User: The target is the death-on-curing protein from Micrococcales.

Target sequence: MDRVELEDALEALRARGLQVRDVGLLDSALARPVASAFGLPAYGSLALAAAAQTESIVRNHPLFDGNKRTGLYLLAVFLRLNGLRLVAGNDELYEHIVAVARGDVNLDQSASFIADRVEPWR

Starting nanobody, numbered sequentially along the chain: DVQLVESGGGVVQPGGSLRLSCVASGYTEDIEDIGWYRQAPGKEREKVAHILLRDFLIYADSAKGRFTISRDESKNTVYLQMNSLRPEDTAAYYCRAELEFTPLDYWGQGTLVTVSS

Model: None of these binders has been made or assayed; all structures and binding effects are predictions.

User: The first round is F56M, in the binder's CDR2. F56 rests against target V4, D8, A12, Y73 and V77, and its backbone hydrogen-bonds to Y73. What happens?

Model: Predicted affinity falls, so the starting design remains the reference. The variant cannot be placed reliably, but this largely helical patch may prefer a flat ring to a flexible chain.

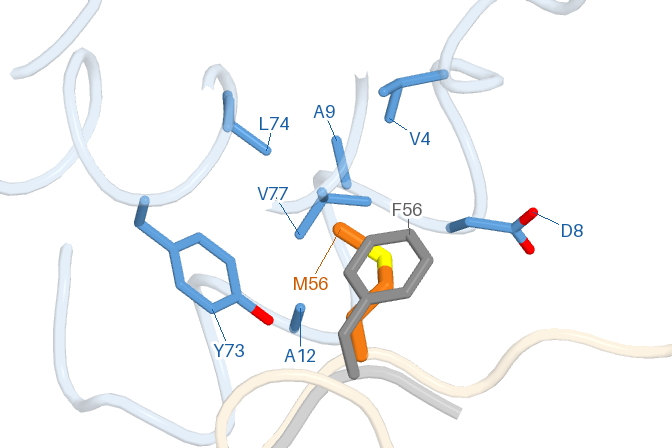
F56M near target V4, Y73 and V77, with the old side chain gray, the new one orange and target residues blue. In every panel, a dashed line is a polar contact in that particular model; some don't hold up in repeat predictions, and the text doesn't count them.

User: What about E98D in CDR3? E98 forms a salt bridge with target R85 and a hydrogen bond with W121.

Model: This change is expected to enhance affinity and enters the reference. D98 keeps the bond to W121 but loses the salt bridge, so the contacts do not explain the gain.

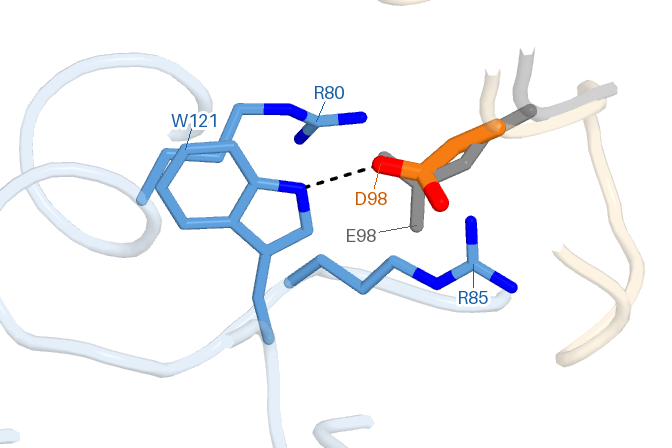
E98D beside target R80, R85 and W121.

User: Next come T28I and E29P in CDR1, with P103G in CDR3. Only P103 reaches the target, grazing R85 and E119.

Model: The trio outperforms in silico and is carried forward. I28 and P29 make no lasting contact, while the G103 backbone hydrogen-bonds to target R85. Binder K47 and L53 gain hydrogen bonds to target W121 and R16 respectively, though binder E32 loses its bridge to R80. Glycine may let the loop settle closer, but its contribution is not isolated.

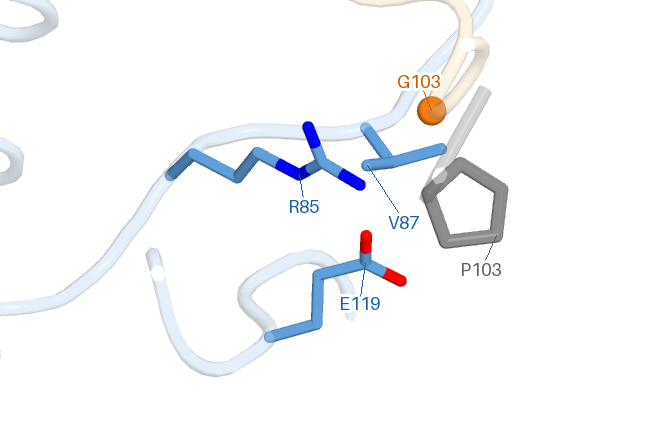
P103G with target R85, V87 and E119.

User: How does D55P fare? In CDR2, D55 touches target A15 and forms a salt bridge with R16.

Model: It is predicted to be deleterious and is dropped. P55 lies against target E11 and A12 instead, and binder L53 loses its backbone bond to R16. Giving up both links to that arginine is the likely cost.

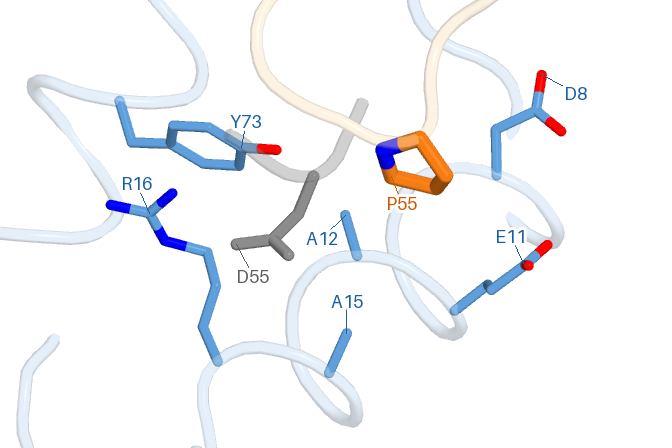
D55P near target E11, A12, A15 and R16.

User: And D98W, E100D and G103Y, all in CDR3? D98 now pairs with target R80 and R85, E100 with R80, and the G103 backbone with R85.

Model: Predicted affinity falls sharply. W98 leans on target R85 and W121, D100 only brushes R85, and Y103 meets E119. Losing the loop's salt bridges probably matters, though the blame cannot be divided.

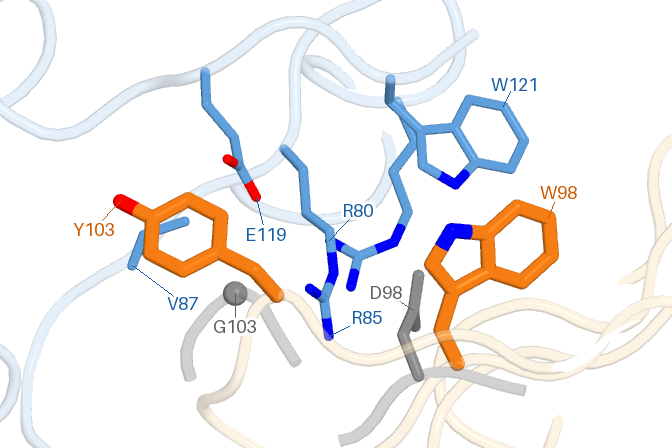
D98W and G103Y among target R80, R85, E119 and W121.

User: What does D30G do? This CDR1 aspartate has no stable contact with the target.

Model: Predicted affinity rises, and G30 joins the reference. It makes no stable contact either, so any explanation, such as a more relaxed loop, is a guess.

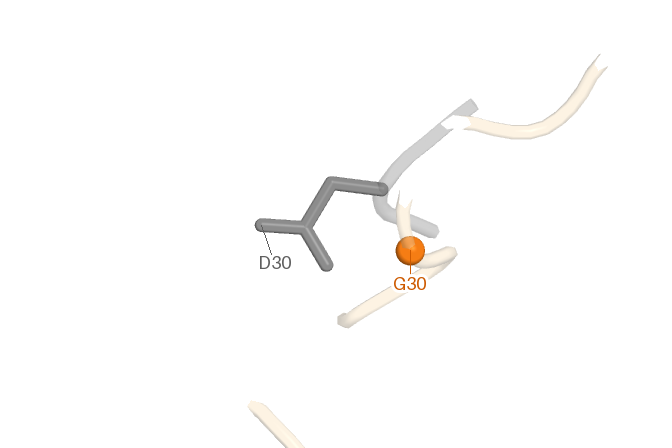
D30G, with no target residue near enough to draw.

User: Consider L52Y, L53Y and R96Q. In CDR2, L52 touches target R80 and W121, while L53 touches Y73 and bonds to R16 through its backbone. In CDR3, R96 sits near the like-charged target R85.

Model: The combination underperforms badly in silico and is set aside. No dependable binding arrangement emerges. Two adjacent tyrosines might crowd the target helix, but no single change can be blamed.

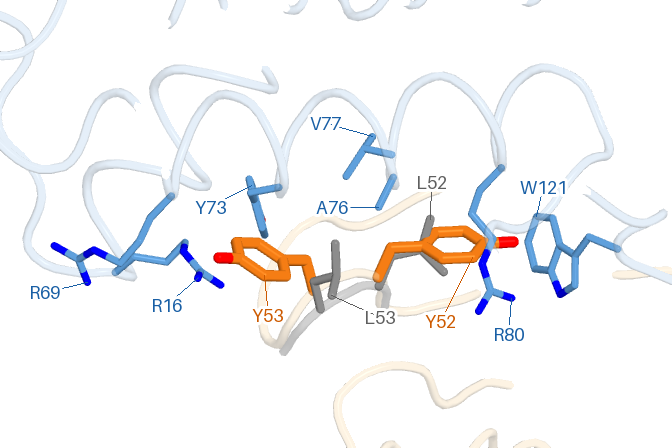
L52Y and L53Y, overlaid on the earlier pose, near target Y73, R80 and W121.

User: What of F101Y, L104R and D105A in CDR3? F101 now nestles among target L72, A76, L86 and L93, with a main-chain bond to A88. L104 has no steady partner, and D105 pairs with target R85.

Model: Together they are expected to reduce affinity greatly. Y101 leaves the hydrophobic cluster for target N90, while R104 and A105 hold no contact. The cluster may not accept a hydroxyl, although the lost salt bridge and added positive charge could also contribute.

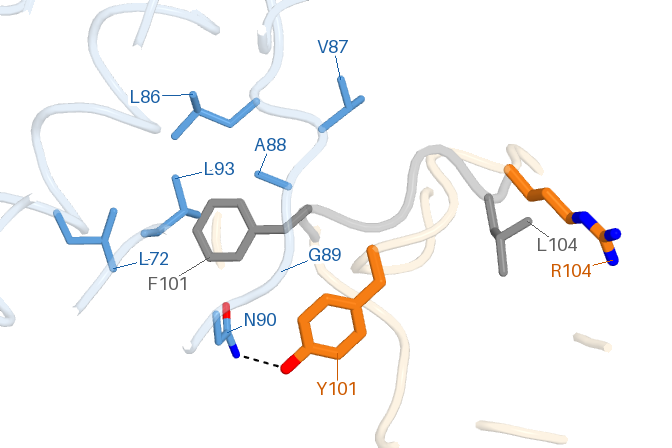
F101Y and L104R with target L72, L86, N90 and L93.

User: The next round combines D33S, F56G and D98F. D33, in CDR1, pairs with target R80, F56 covers the patch around V4 and V77, and D98 bridges R80 and R85.

Model: Predicted affinity drops steeply, and the model offers no trustworthy placement. Removing two acids and the ring at 56 plausibly weakens both the charged and the hydrophobic anchoring.

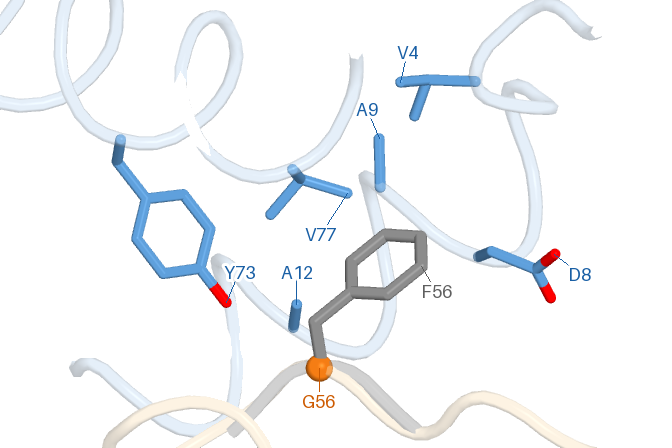
F56G, superimposed on the earlier pose, by target V4, A12 and V77.

User: What if D98R alone replaces the acid that bridges target R80 and R85?

Model: It is predicted to be strongly deleterious. The binder shifts, R98 turns to target W121 and R122, and framework residues Y37 and K47 lose their hydrogen bonds to that tail. Repulsion from R80 and R85 is the likely cause.

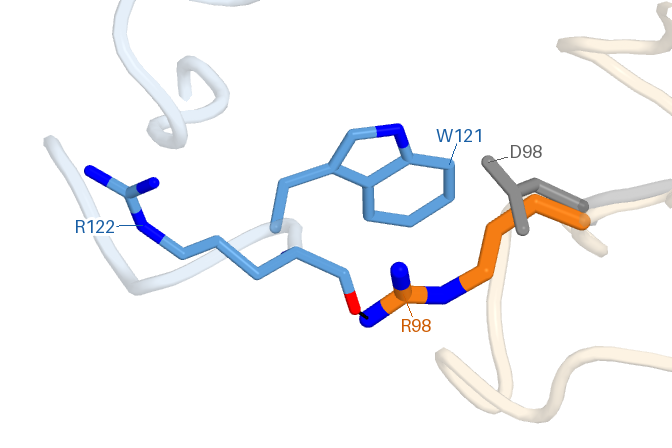
D98R near target W121 and R122, with the old binder laid onto the new pose.

User: And H50L? This CDR2 histidine lies against target W121.

Model: It underperforms by a wide margin in silico. L50 still touches W121, but binder K47 moves its hydrogen bond from W121 to R122, and binder E100 loses target R80. The flat histidine ring may position the target's tail in a way leucine cannot.

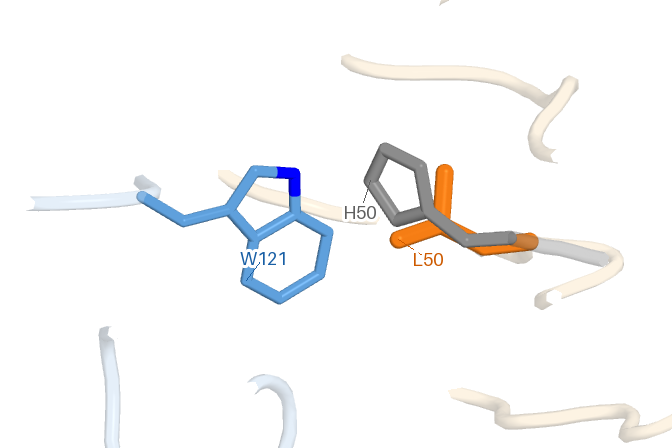
H50L next to target W121.

User: How about D55Y, F56W and D98W? D55 pairs with target R16, F56 contacts V4, D8, A12 and V77, and D98 pairs with R80 and R85.

Model: A large loss of affinity is predicted, with no reliable structure to interpret. Exchanging two arginine partners for bulky rings is a plausible cause, and the effect of W56 cannot be separated out.

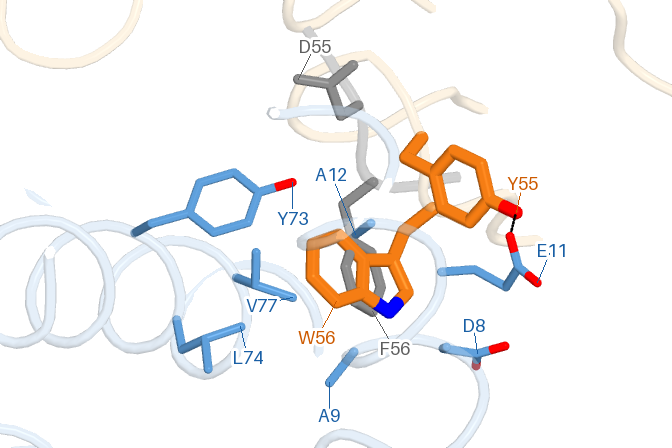
F56W and D55Y near target D8, E11, A12 and Y73.

User: What does F101R do by itself? F101 occupies the cluster of target L72, A76, L86 and L93.

Model: Predicted affinity falls a long way. R101 hydrogen-bonds to target N90, giving up the cluster and the main-chain bond to A88. Tyrosine went to the same place, which suggests that the cluster wants a nonpolar side chain.

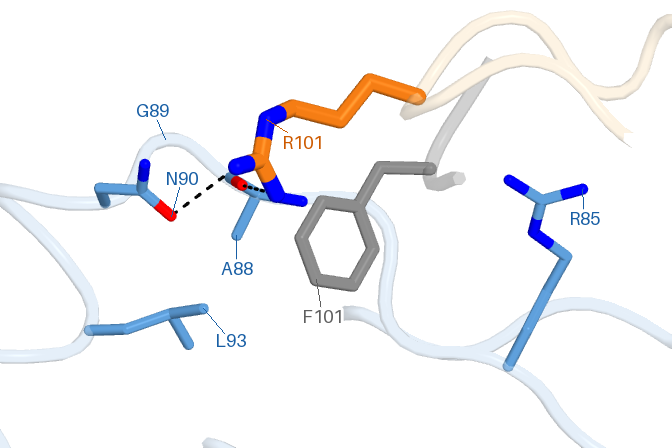
F101R near target A88, N90 and L93, with the old binder fitted onto the new pose.

User: Next is L53S. L53 touches target Y73, and its backbone bonds to R16.

Model: This change is expected to reduce affinity markedly. S53 keeps both interactions, so the contacts alone do not account for it. Perhaps the small, polar serine buries less of the target's helix.

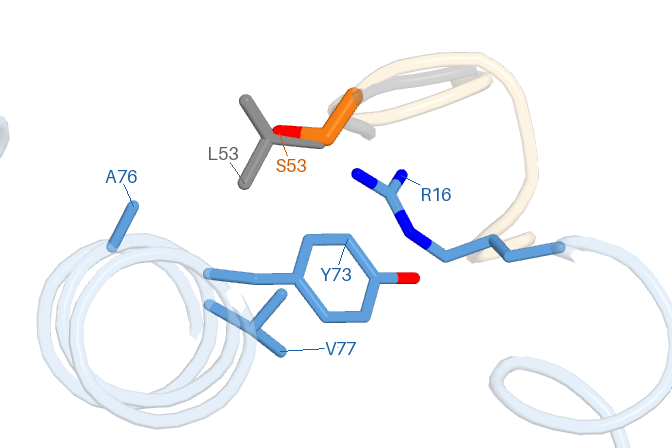
L53S with target R16, Y73, A76 and V77.

User: What about R54K and I58V in CDR2, with D98Y? R54 is near the like-charged target R16, I58 touches L81, and D98 bridges R80 and R85.

Model: The set underperforms heavily in silico. K54 has no lasting contact, and V58 still reaches L81. Y98 hydrogen-bonds to target R85 and rests on W121, while binder H50 loses its contact with W121. The missing acid is again a suspect, though it is not isolated here.

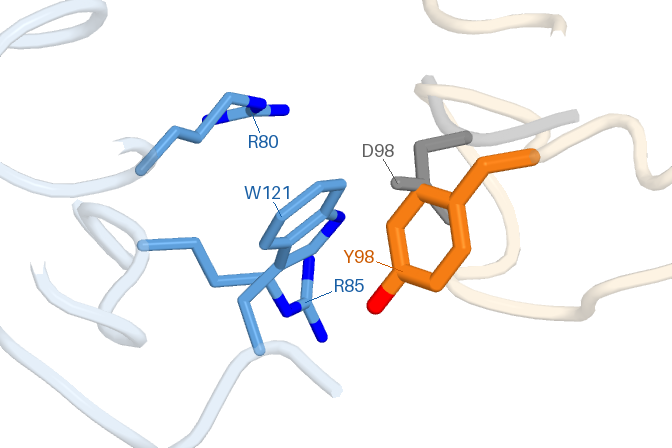
D98Y among target R80, R85 and W121.

User: And D98P alone, at the same partner of target R80 and R85?

Model: It is predicted to be highly deleterious, leaving the reference as it is. The binding geometry is uncertain, but proline removes the charge and restricts the backbone, and either could disrupt CDR3 binding.

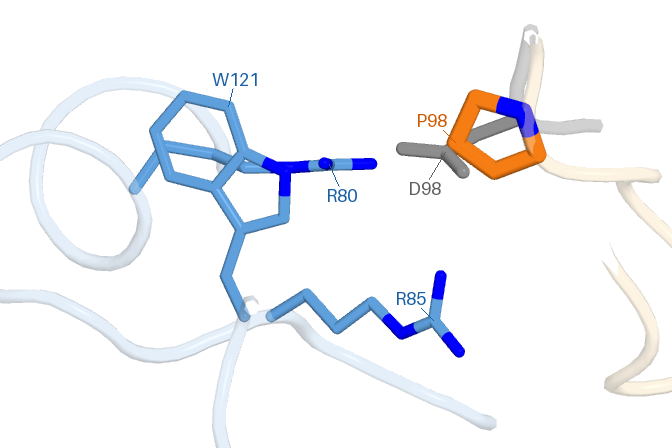
D98P, placed on the earlier pose, by target R80, R85 and W121.

User: Now take L53F, R96Q and G103K. L53 contacts target Y73 and R16, R96 lies near R85, and the G103 backbone bonds to R85.

Model: Predicted affinity rises, and all three enter the reference. F53 spreads over target Y73, A76 and V77, while K103 lies on V87 and forms a salt bridge with E119. Q96 has no steady contact but removes a positive charge near R85. Each could help, apparently outweighing the lost bridge from binder D98 to R85. The earlier set with two tyrosines also held R96Q, so that change alone probably does not explain its result.

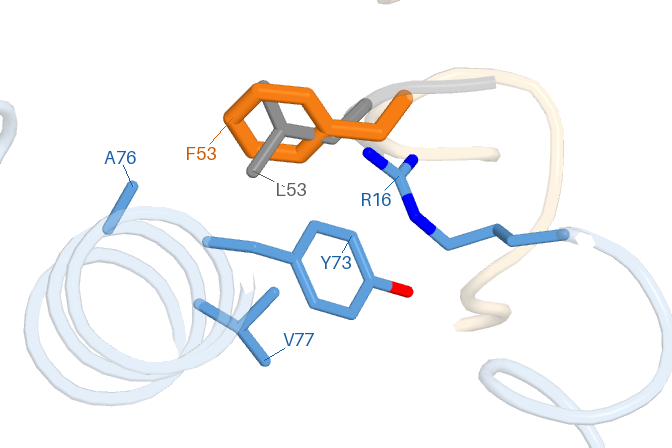
L53F with target R16, Y73, A76 and V77.

User: What happens with D105N? D105 forms a salt bridge with target R85.

Model: The change is predicted to be neutral, so D105 stays. N105 loses the bridge, while the backbone of binder T102 picks up a bond to R85. The bridge seems either dispensable or compensated.

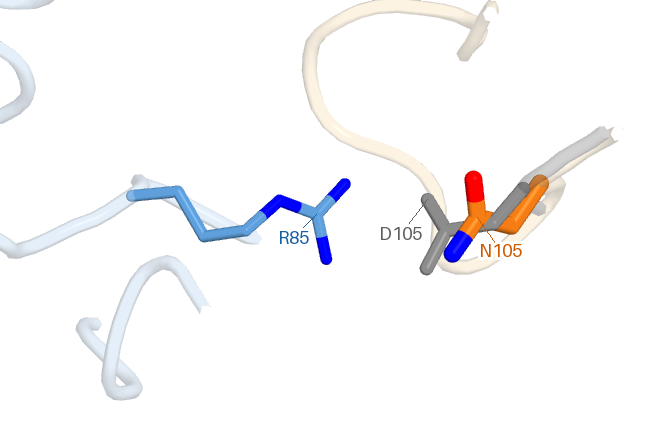
D105N beside target R85.

User: And D98E, restoring the starting residue? In this reference, D98 pairs with target R80.

Model: Predicted affinity is about the same, and D98 is kept. E98 reaches both R80 and R85, but binder D105 loses R85, perhaps an even trade. Aspartate's earlier advantage appears to depend on its surroundings.

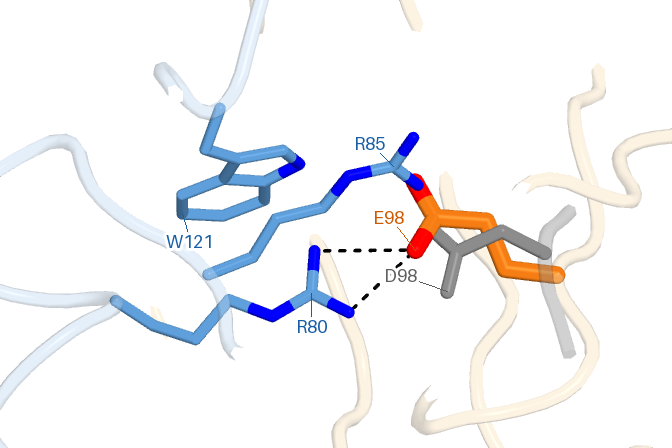
D98E near target R80, R85 and W121.

User: Which design is best overall?

Model: It carries T28I, E29P, D30G, L53F, R96Q, E98D and P103K. It far outperforms the start in silico, and its interface is predicted with confidence.

Final sequence: DVQLVESGGGVVQPGGSLRLSCVASGYIPGIEDIGWYRQAPGKEREKVAHILFRDFLIYADSAKGRFTISRDESKNTVYLQMNSLRPEDTAAYYCQADLEFTKLDYWGQGTLVTVSS

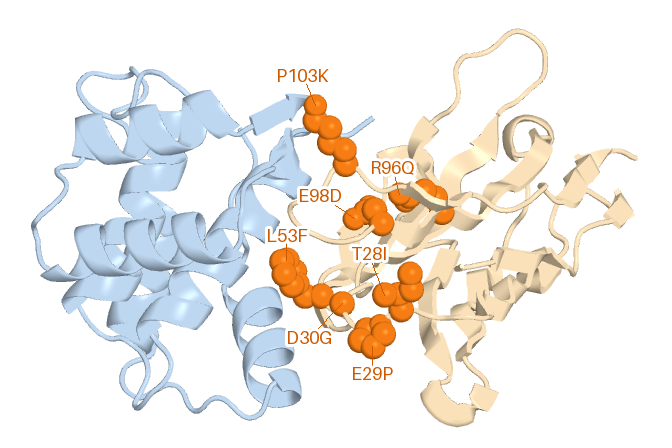
The final complex, with the target pale blue, the binder pale orange and side chains that differ from the start as orange spheres.

User: So what does this target want from a binder?

Model: The predictions favor acids facing its arginines: binder D33, D98 and E100 around target R80, and D55 at R16. The evidence is strongest at 98, where aspartate or glutamate serves and every variant with another residue fares far worse. The acid at 105 appears optional.

They also favor nonpolar side chains on three patches: binder F101 among target L72, A76, L86 and L93, F56 against V4 and V77, and leucine or phenylalanine at 53 against Y73. Binder H50, with framework Y37 and K47, holds the target's tail at W121 and R122. A lysine at 103 facing target E119 and a neutral residue at 96 are favored as part of a set with F53.

The changes to avoid, by these predictions, are arginine, proline or aromatics at 98, polar groups at 101, serine at 53, methionine at 56, proline at 55 and leucine at 50.